# Designing a minibinder for a STAS/SEC14 domain protein

The target is a STAS/SEC14 domain-containing protein from Cytophagales.

Target sequence: MQLYKDNNLTIKYAKESSTLLMTWSGYTNDDTYCNLIDLINKLMVANKVKRTLHDVREHKGITPKSQDYAAELSLEFRQKHWQMDKRAMVIKPDHDVFSKYGVQRFVKKVEDIDYEGQRREFFDDVEEAYAWIMG

Starting binder sequence: GTEILRNADDEPVAVFDDRSSVPERVERYRREFGVTVTFLGLYPSRRAKRTYWIYRAEGATEEILAEIAAD

This is the structural model for those sequences.
Amino acid sequence: MQLYKDNNLTIKYAKESSTLLMTWSGYTNDDTYCNLIDLINKLMVANKVKRTLHDVREHKGITPKSQDYAAELSLEFRQKHWQMDKRAMVIKPDHDVFSKYGVQRFVKKVEDIDYEGQRREFFDDVEEAYAWIMG
Amino acid sequence: GTEILRNADDEPVAVFDDRSSVPERVERYRREFGVTVTFLGLYPSRRAKRTYWIYRAEGATEEILAEIAAD
């Protein structure tokens, strides 16, 4: 079920797995990215989502400020308001330097919150990621 | 402002910010419009500096949703 679509983001919901599926593309400035993250989180609450999959293979990059915002929200939102089961991220196997560094910064900032039973995994293939979501 | 979203079942979802007393607003909508409103959760947005209160609004017509959004 498609819940949202624009030039940078398509959001779908897989009811069978309670999974929100985000496919990112193009470049996002800070305002666009942060607004879309807010929308994603609103839809996570609205659908009582347990799992997320972010496909960032065609996302051309985000600024350090946008990465920090996403990390801060993950820490605060998960700890206080919502239990998540699994978070999958799909990246290119040989990511360009800016996108790869963005993912590495994000992972470093969120490592501590994953100790609470939430699982986070990285994949280079969306079908493999979703198989893990289901598994 | 109050935003109206749709969930995966195409049900209306009202997103209230905390600039006013949200439980009292929701109770007024129940009385005045006869809508069934179910609290779904909070979303504290640091960028917006607002906590969003998220409710499912069953039985609301498009006209009632427009009234809620404009309120």

All structures and changes in binding described here are computed predictions, with none measured in the laboratory.

1. Problem: How does the starting binder fare with isoleucine in place of Ala8, alanine in place of Leu40 and phenylalanine in place of Tyr43? Solution: Predicted binding is far weaker, with no reliable pose. Originally, Ala8 meets target Tyr13 and Asn47, Leu40 rests on target Ala46, and Tyr43 hydrogen-bonds to target Asp38. Phenylalanine cannot make that bond, though any of the edits could be responsible. The starting design remains the current lead.

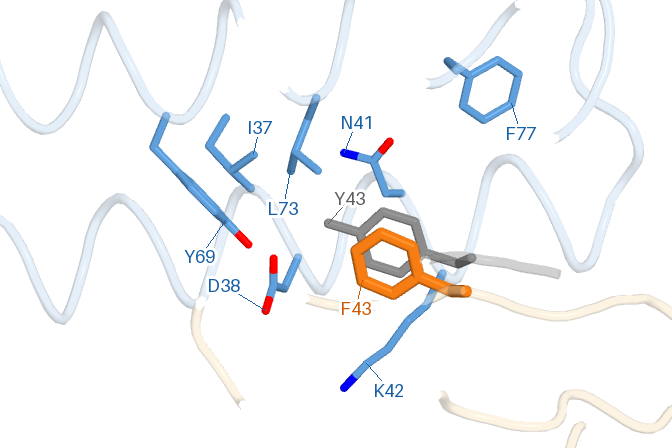
Phenylalanine in place of binder Tyr43 near target Asp38, Asn41 and Lys42, with the old side chain gray, the new one orange and target residues blue. Each close-up shows one of several predicted models, with close polar atoms joined by dashes; a bond that most other predictions lack is treated as absent in the text.

2. Problem: What happens with leucine in place of Phe16, arginine in place of Glu24 and lysine in place of Arg46? Solution: The mutant ranks far lower and is dropped. Its placement is uncertain. Of the replaced residues, only loop residue Arg46 steadily engages the target, through a salt bridge to Glu76. Lysine keeps the charge, so the contacts offer no clear explanation.

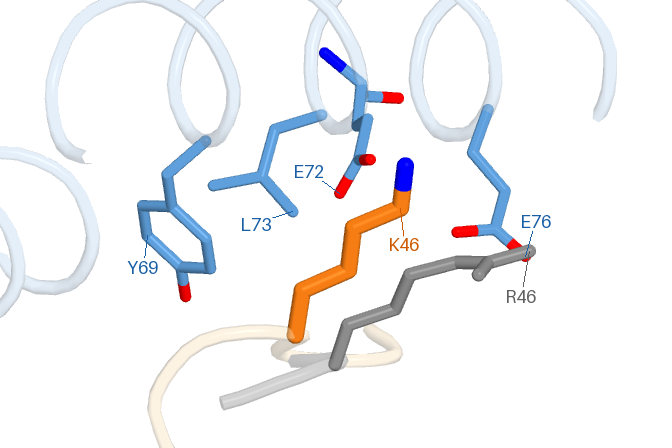
Lysine in place of binder Arg46, overlaid on the earlier pose near target Glu72 and Glu76.

3. Problem: What follows from isoleucine in place of Leu40, isoleucine in place of Gly41 and asparagine in place of Ser45, all in the binder's third strand? Solution: These edits are predicted to diminish binding greatly and are not kept. No dependable pose emerges. Ser45 hydrogen-bonds to target Asp38 and Tyr69, while Gly41 grazes target Val45. Larger side chains may crowd either spot, but their effects cannot be separated.

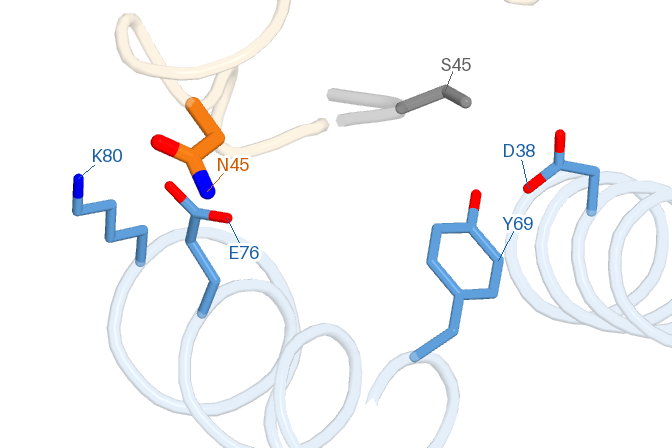
Asparagine in place of binder Ser45, overlaid on the earlier pose near target Asp38 and Tyr69.

4. Problem: How does the binder respond to phenylalanine in place of Val13, isoleucine in place of Gly41 and methionine in place of Leu42? Solution: The combination is computed to be very unfavorable, leaving the current lead unchanged. Val13 and Leu42 originally lie against target Ala46 and His81, respectively. Added bulk at 13 or 41 could keep the strands off the target, though the mutant's pose is too uncertain to tell.

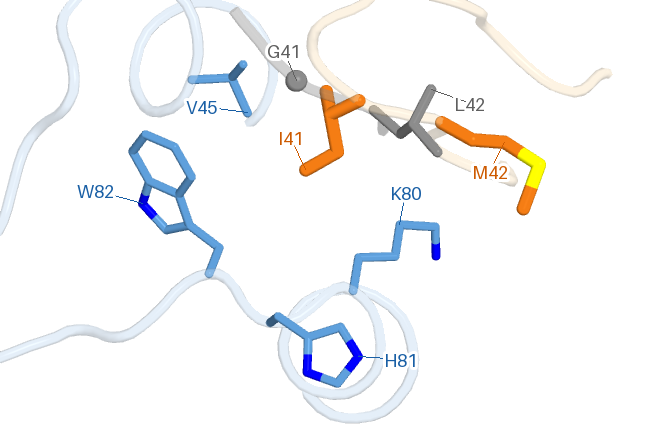
Isoleucine in place of binder Gly41 and methionine in place of Leu42, near target Val45 and His81.

5. Problem: What is the effect of histidine in place of Arg47, in a binder loop? Solution: Predicted binding is far stronger, and this mutant becomes the current lead. Like arginine, histidine lies against target Cys34 and Tyr69 and hydrogen-bonds to Asn35. It adds hydrogen bonds to target Asp31 and, through the backbone, Tyr69. A compact polar ring probably fits here better than a long, flexible chain. Elsewhere, binder Leu5 gains target Leu43 and binder Arg46 pairs with Glu72 while nearing the like-charged Lys80. Binder Tyr43 loses target Leu73 and Phe77, and Leu42 eases off His81.

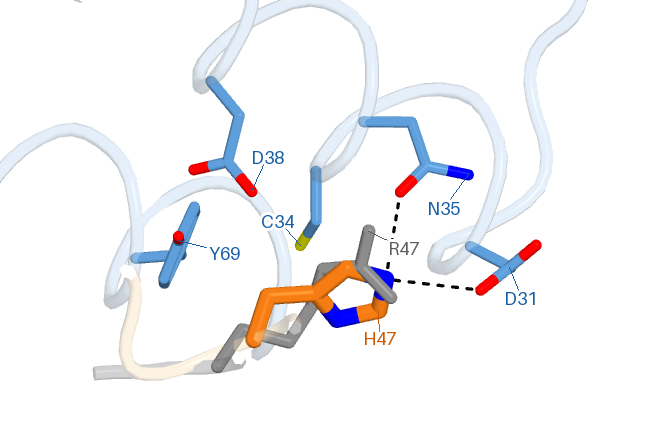
Histidine in place of binder Arg47, near target Asp31, Cys34, Asn35 and Tyr69.

6. Problem: How does the current lead fare with aspartate in place of Asn7, asparagine in place of Asp10 and lysine in place of Arg46? Solution: The mutant ranks lower and is set aside. Position 7 still only brushes the target, and position 10 still rests on target Met1. Lysine moves clear of target Lys80 and keeps the salt bridge to Glu76, but loses the one to Glu72. That loss may matter, although it is not tested alone.

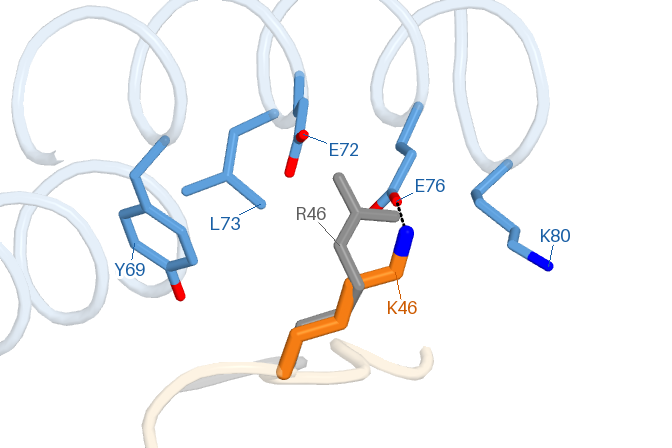
Lysine in place of binder Arg46, near target Glu72, Glu76 and Lys80.

7. Problem: What does glutamate in place of Tyr43 do in the third strand? Solution: It is predicted to diminish binding sharply, so tyrosine stays. Tyrosine hydrogen-bonds to target Asp38 and lies against Asp38, Asn41 and Lys42. Glutamate trades all this for a hydrogen bond to target His81. The site appears to suit a ring with a hydroxyl, and Asp38 may also repel the new negative charge.

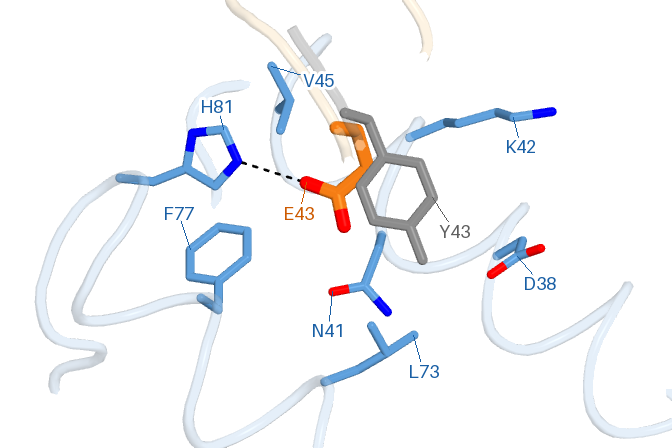
Glutamate in place of binder Tyr43, near target Asp38, Asn41, Lys42 and His81.

8. Problem: What about aspartate in place of Asn7 alone, in the first strand? Solution: Predicted binding is essentially unchanged, and the edit is not adopted. Both residues only skim target Met1, Leu3 and Asn47, so the added charge probably has little to act on.

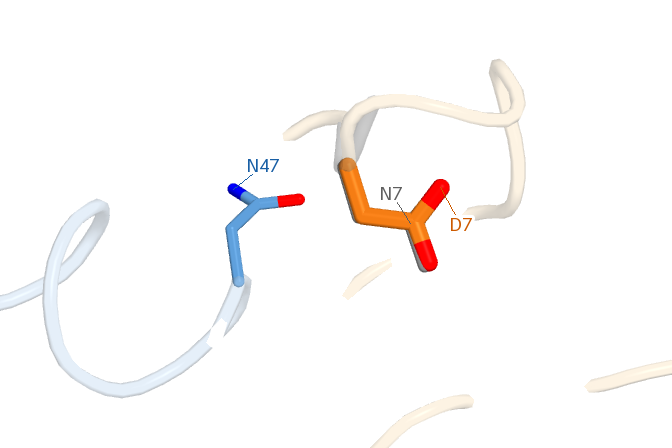
Aspartate in place of binder Asn7, near target Asn47.

9. Problem: What comes of alanine in place of Pro44, lysine in place of Arg46 and phenylalanine in place of Trp53? Solution: Together they are predicted to boost binding, and all enter the current lead. Alanine makes lighter contact with target Lys80 than proline does. Lysine keeps target Glu76, gives up Glu72 and avoids the like charge of Lys80. Position 53 has no lasting target contact either way. Reduced repulsion could help, but Lys46 also appears in mutants that rank lower, so no single edit earns the credit.

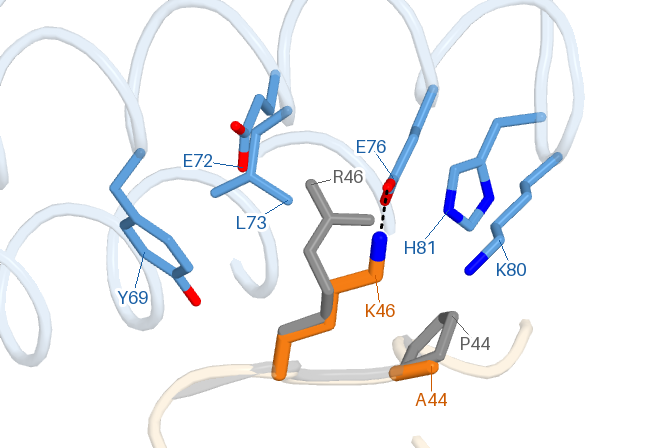
Lysine in place of binder Arg46 and alanine in place of Pro44, near target Glu72, Glu76 and Lys80.

10. Problem: How does isoleucine in place of Ser45 affect the third strand's fit? Solution: The edit is computed to be highly unfavorable and is discarded. No trustworthy pose is found. Isoleucine cannot replace serine's hydrogen bonds to target Asp38 and Tyr69. Together with the earlier asparagine mutant, this suggests a site suited to a small hydroxyl side chain.

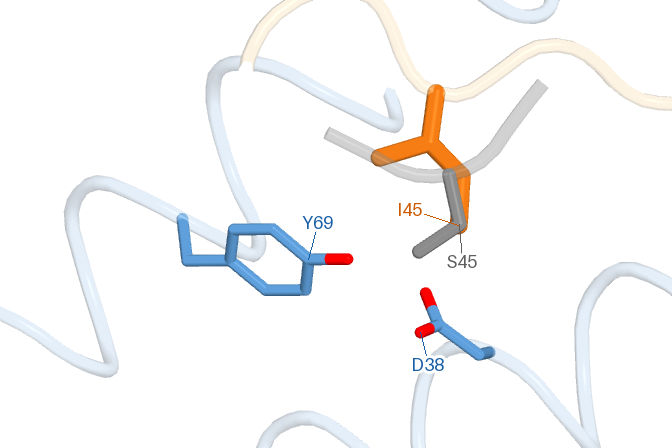
Isoleucine in place of binder Ser45, near target Asp38 and Tyr69.

11. Problem: What results from phenylalanine in place of Glu3, lysine in place of Asn7 and histidine in place of Tyr52? Solution: This mutant ranks far below the current lead, which stands. Its position on the target is unresolved. In the lead, Glu3 forms a salt bridge with target Lys42 and Tyr52 lies against it. Disturbing both partners of that lysine is a plausible cause, though binder Lys7 may contribute.

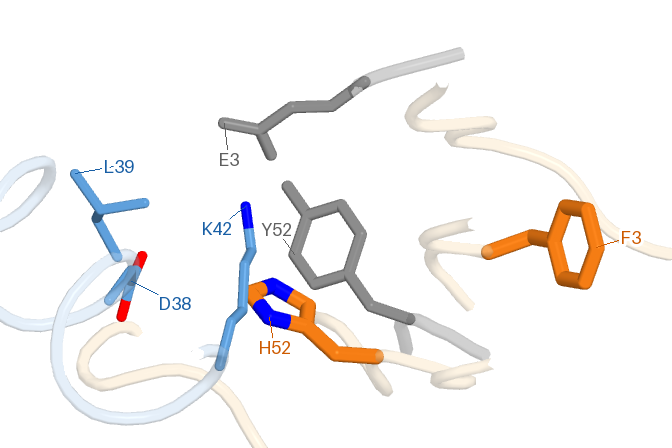
Phenylalanine in place of binder Glu3 and histidine in place of Tyr52, overlaid on the earlier pose near target Lys42.

12. Problem: What does asparagine in place of Asp10 do by itself, in the second strand? Solution: The ranking holds about level, and Asp10 is retained. Both side chains rest on target Met1, suggesting that shape matters more than charge here.

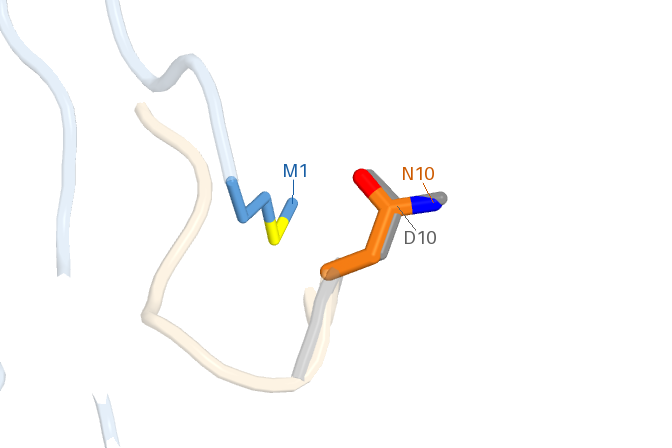
Asparagine in place of binder Asp10, near target Met1.

13. Problem: And what of glutamate in place of Asp10? Solution: Predicted binding is weaker, so the edit is left out. Glutamate keeps the charge but loses steady contact with target Met1. Since aspartate and asparagine both hold that contact, the extra length is the likely drawback.

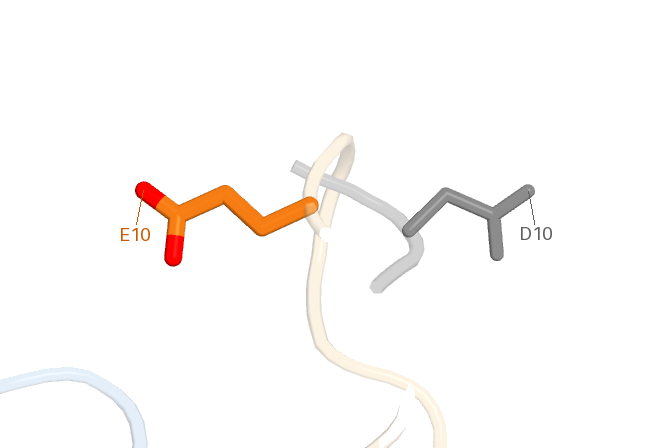
Glutamate in place of binder Asp10, with the old binder overlaid on the new pose and no target residue near enough to draw.

14. Problem: How does the binder fare with tryptophan in place of Arg6, tryptophan in place of Leu40 and valine in place of Leu42? Solution: The set is computed to be strongly unfavorable and goes no further. Arg6 and Leu42 make only glancing contacts in the lead, whereas Leu40 sits against target Ala46. Tryptophan may fit poorly there, but without a credible pose or separate tests this remains a guess.

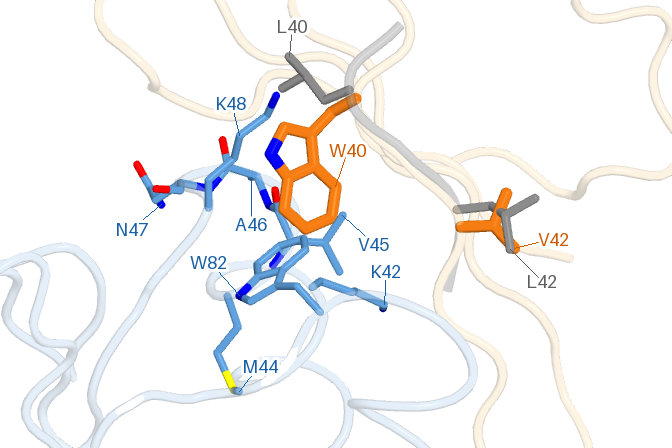
Tryptophan in place of binder Leu40 and valine in place of Leu42, overlaid on the earlier pose near target Val45 and Ala46.

15. Problem: What happens with proline in place of Asp9, in the loop joining the first two strands? Solution: Predicted binding is much weaker, with no settled pose, and Asp9 stays. Proline removes the salt bridge to target Lys15. Its rigid ring may also distort the loop, where binder Ala8 makes a backbone hydrogen bond to target Asn47.

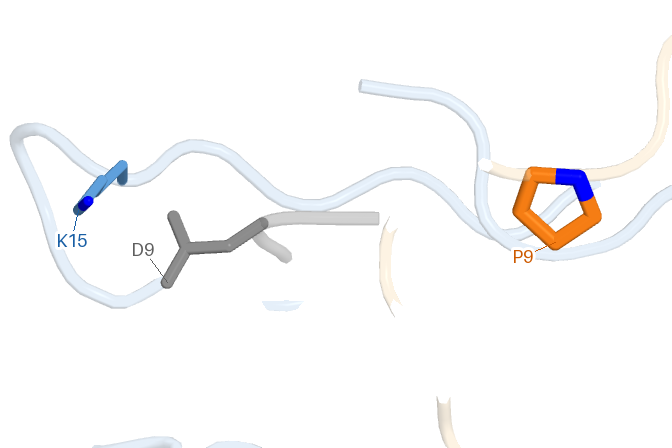
Proline in place of binder Asp9, overlaid on the earlier pose near target Lys15.

16. Problem: What is the effect of arginine in place of Ile54, in the fourth strand? Solution: The mutant ranks far lower and is not carried forward. It cannot be placed with confidence. Isoleucine nestles against target Lys42, Val45 and Ala46, and a long, positive side chain probably suits neither this largely nonpolar patch nor the nearby lysine.

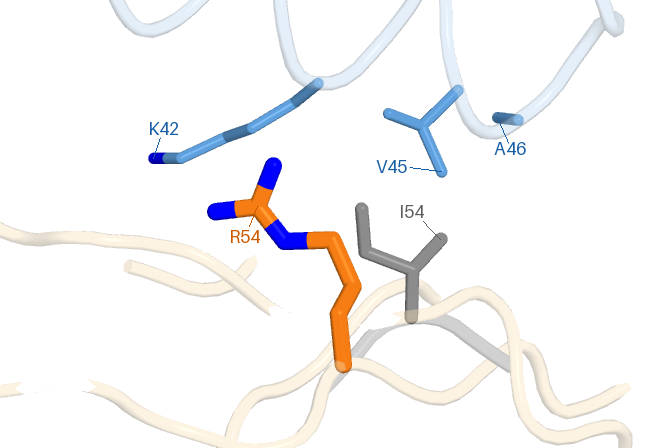
Arginine in place of binder Ile54, overlaid on the earlier pose near target Lys42, Val45 and Ala46.

17. Problem: What follows from lysine in place of Leu40, histidine in place of Leu42 and tryptophan in place of Tyr43? Solution: These edits are predicted to diminish binding markedly, and the current lead is kept. Lys40 gives up target Ala46 and approaches the like-charged Lys48, while position 42 remains peripheral. Tryptophan reaches target Leu73 and His81 but loses the hydrogen bond to Asp38. Either the repulsion or the lost bond could explain the decline.

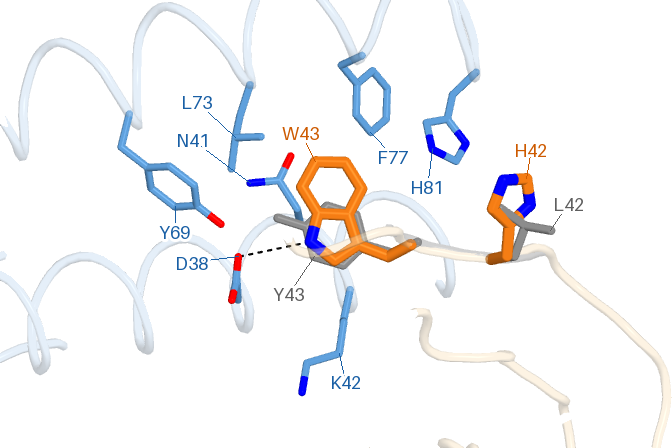
Tryptophan in place of binder Tyr43 and histidine in place of Leu42, near target Asp38, Lys42, Leu73 and His81.

The best design overall is mutant 9, which ranks far above the start and has a confidently predicted interface. It carries alanine in place of Pro44, lysine in place of Arg46, histidine in place of Arg47 and phenylalanine in place of Trp53.

Final binder sequence: GTEILRNADDEPVAVFDDRSSVPERVERYRREFGVTVTFLGLYASKHAKRTYFIYRAEGATEEILAEIAAD

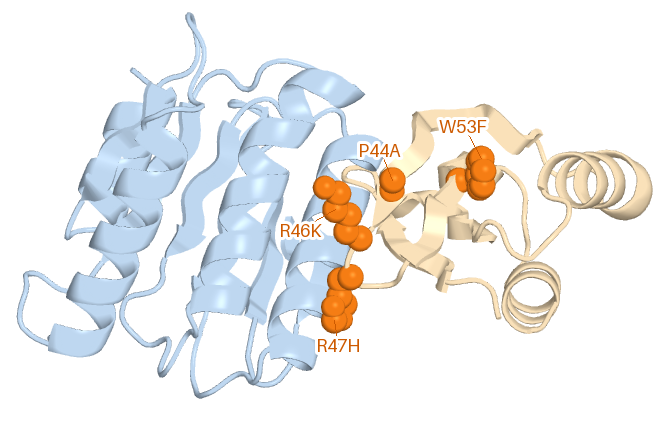
The whole final complex, with the target pale blue, the binder pale orange and side chains that differ from the start as orange spheres.

What does this target want from a binder? The predictions favor histidine at binder position 47, facing target Asp31, Cys34, Asn35 and Tyr69, along with the hydroxyl-bearing Tyr43 and Ser45 at target Asp38. They favor nonpolar Ile54 against target Lys42, Val45 and Ala46, an acidic Asp9 opposite target Lys15, and a short aspartate or asparagine at 10 against target Met1.

Other contacts are less directly tested. Binder Glu3, Val15 and Tyr52 surround target Lys42, and binder Lys46 pairs with Glu76. Binder Leu5 covers target Leu39 and Leu43, Ala8 meets Tyr13 and Asn47, and Leu40 rests on Ala46.

The predictions argue against glutamate at 10 or 43, proline at 9, isoleucine at 45 and arginine at 54. Replacing Leu40 or enlarging Gly41 also looks risky, though those edits appear only in combination with others.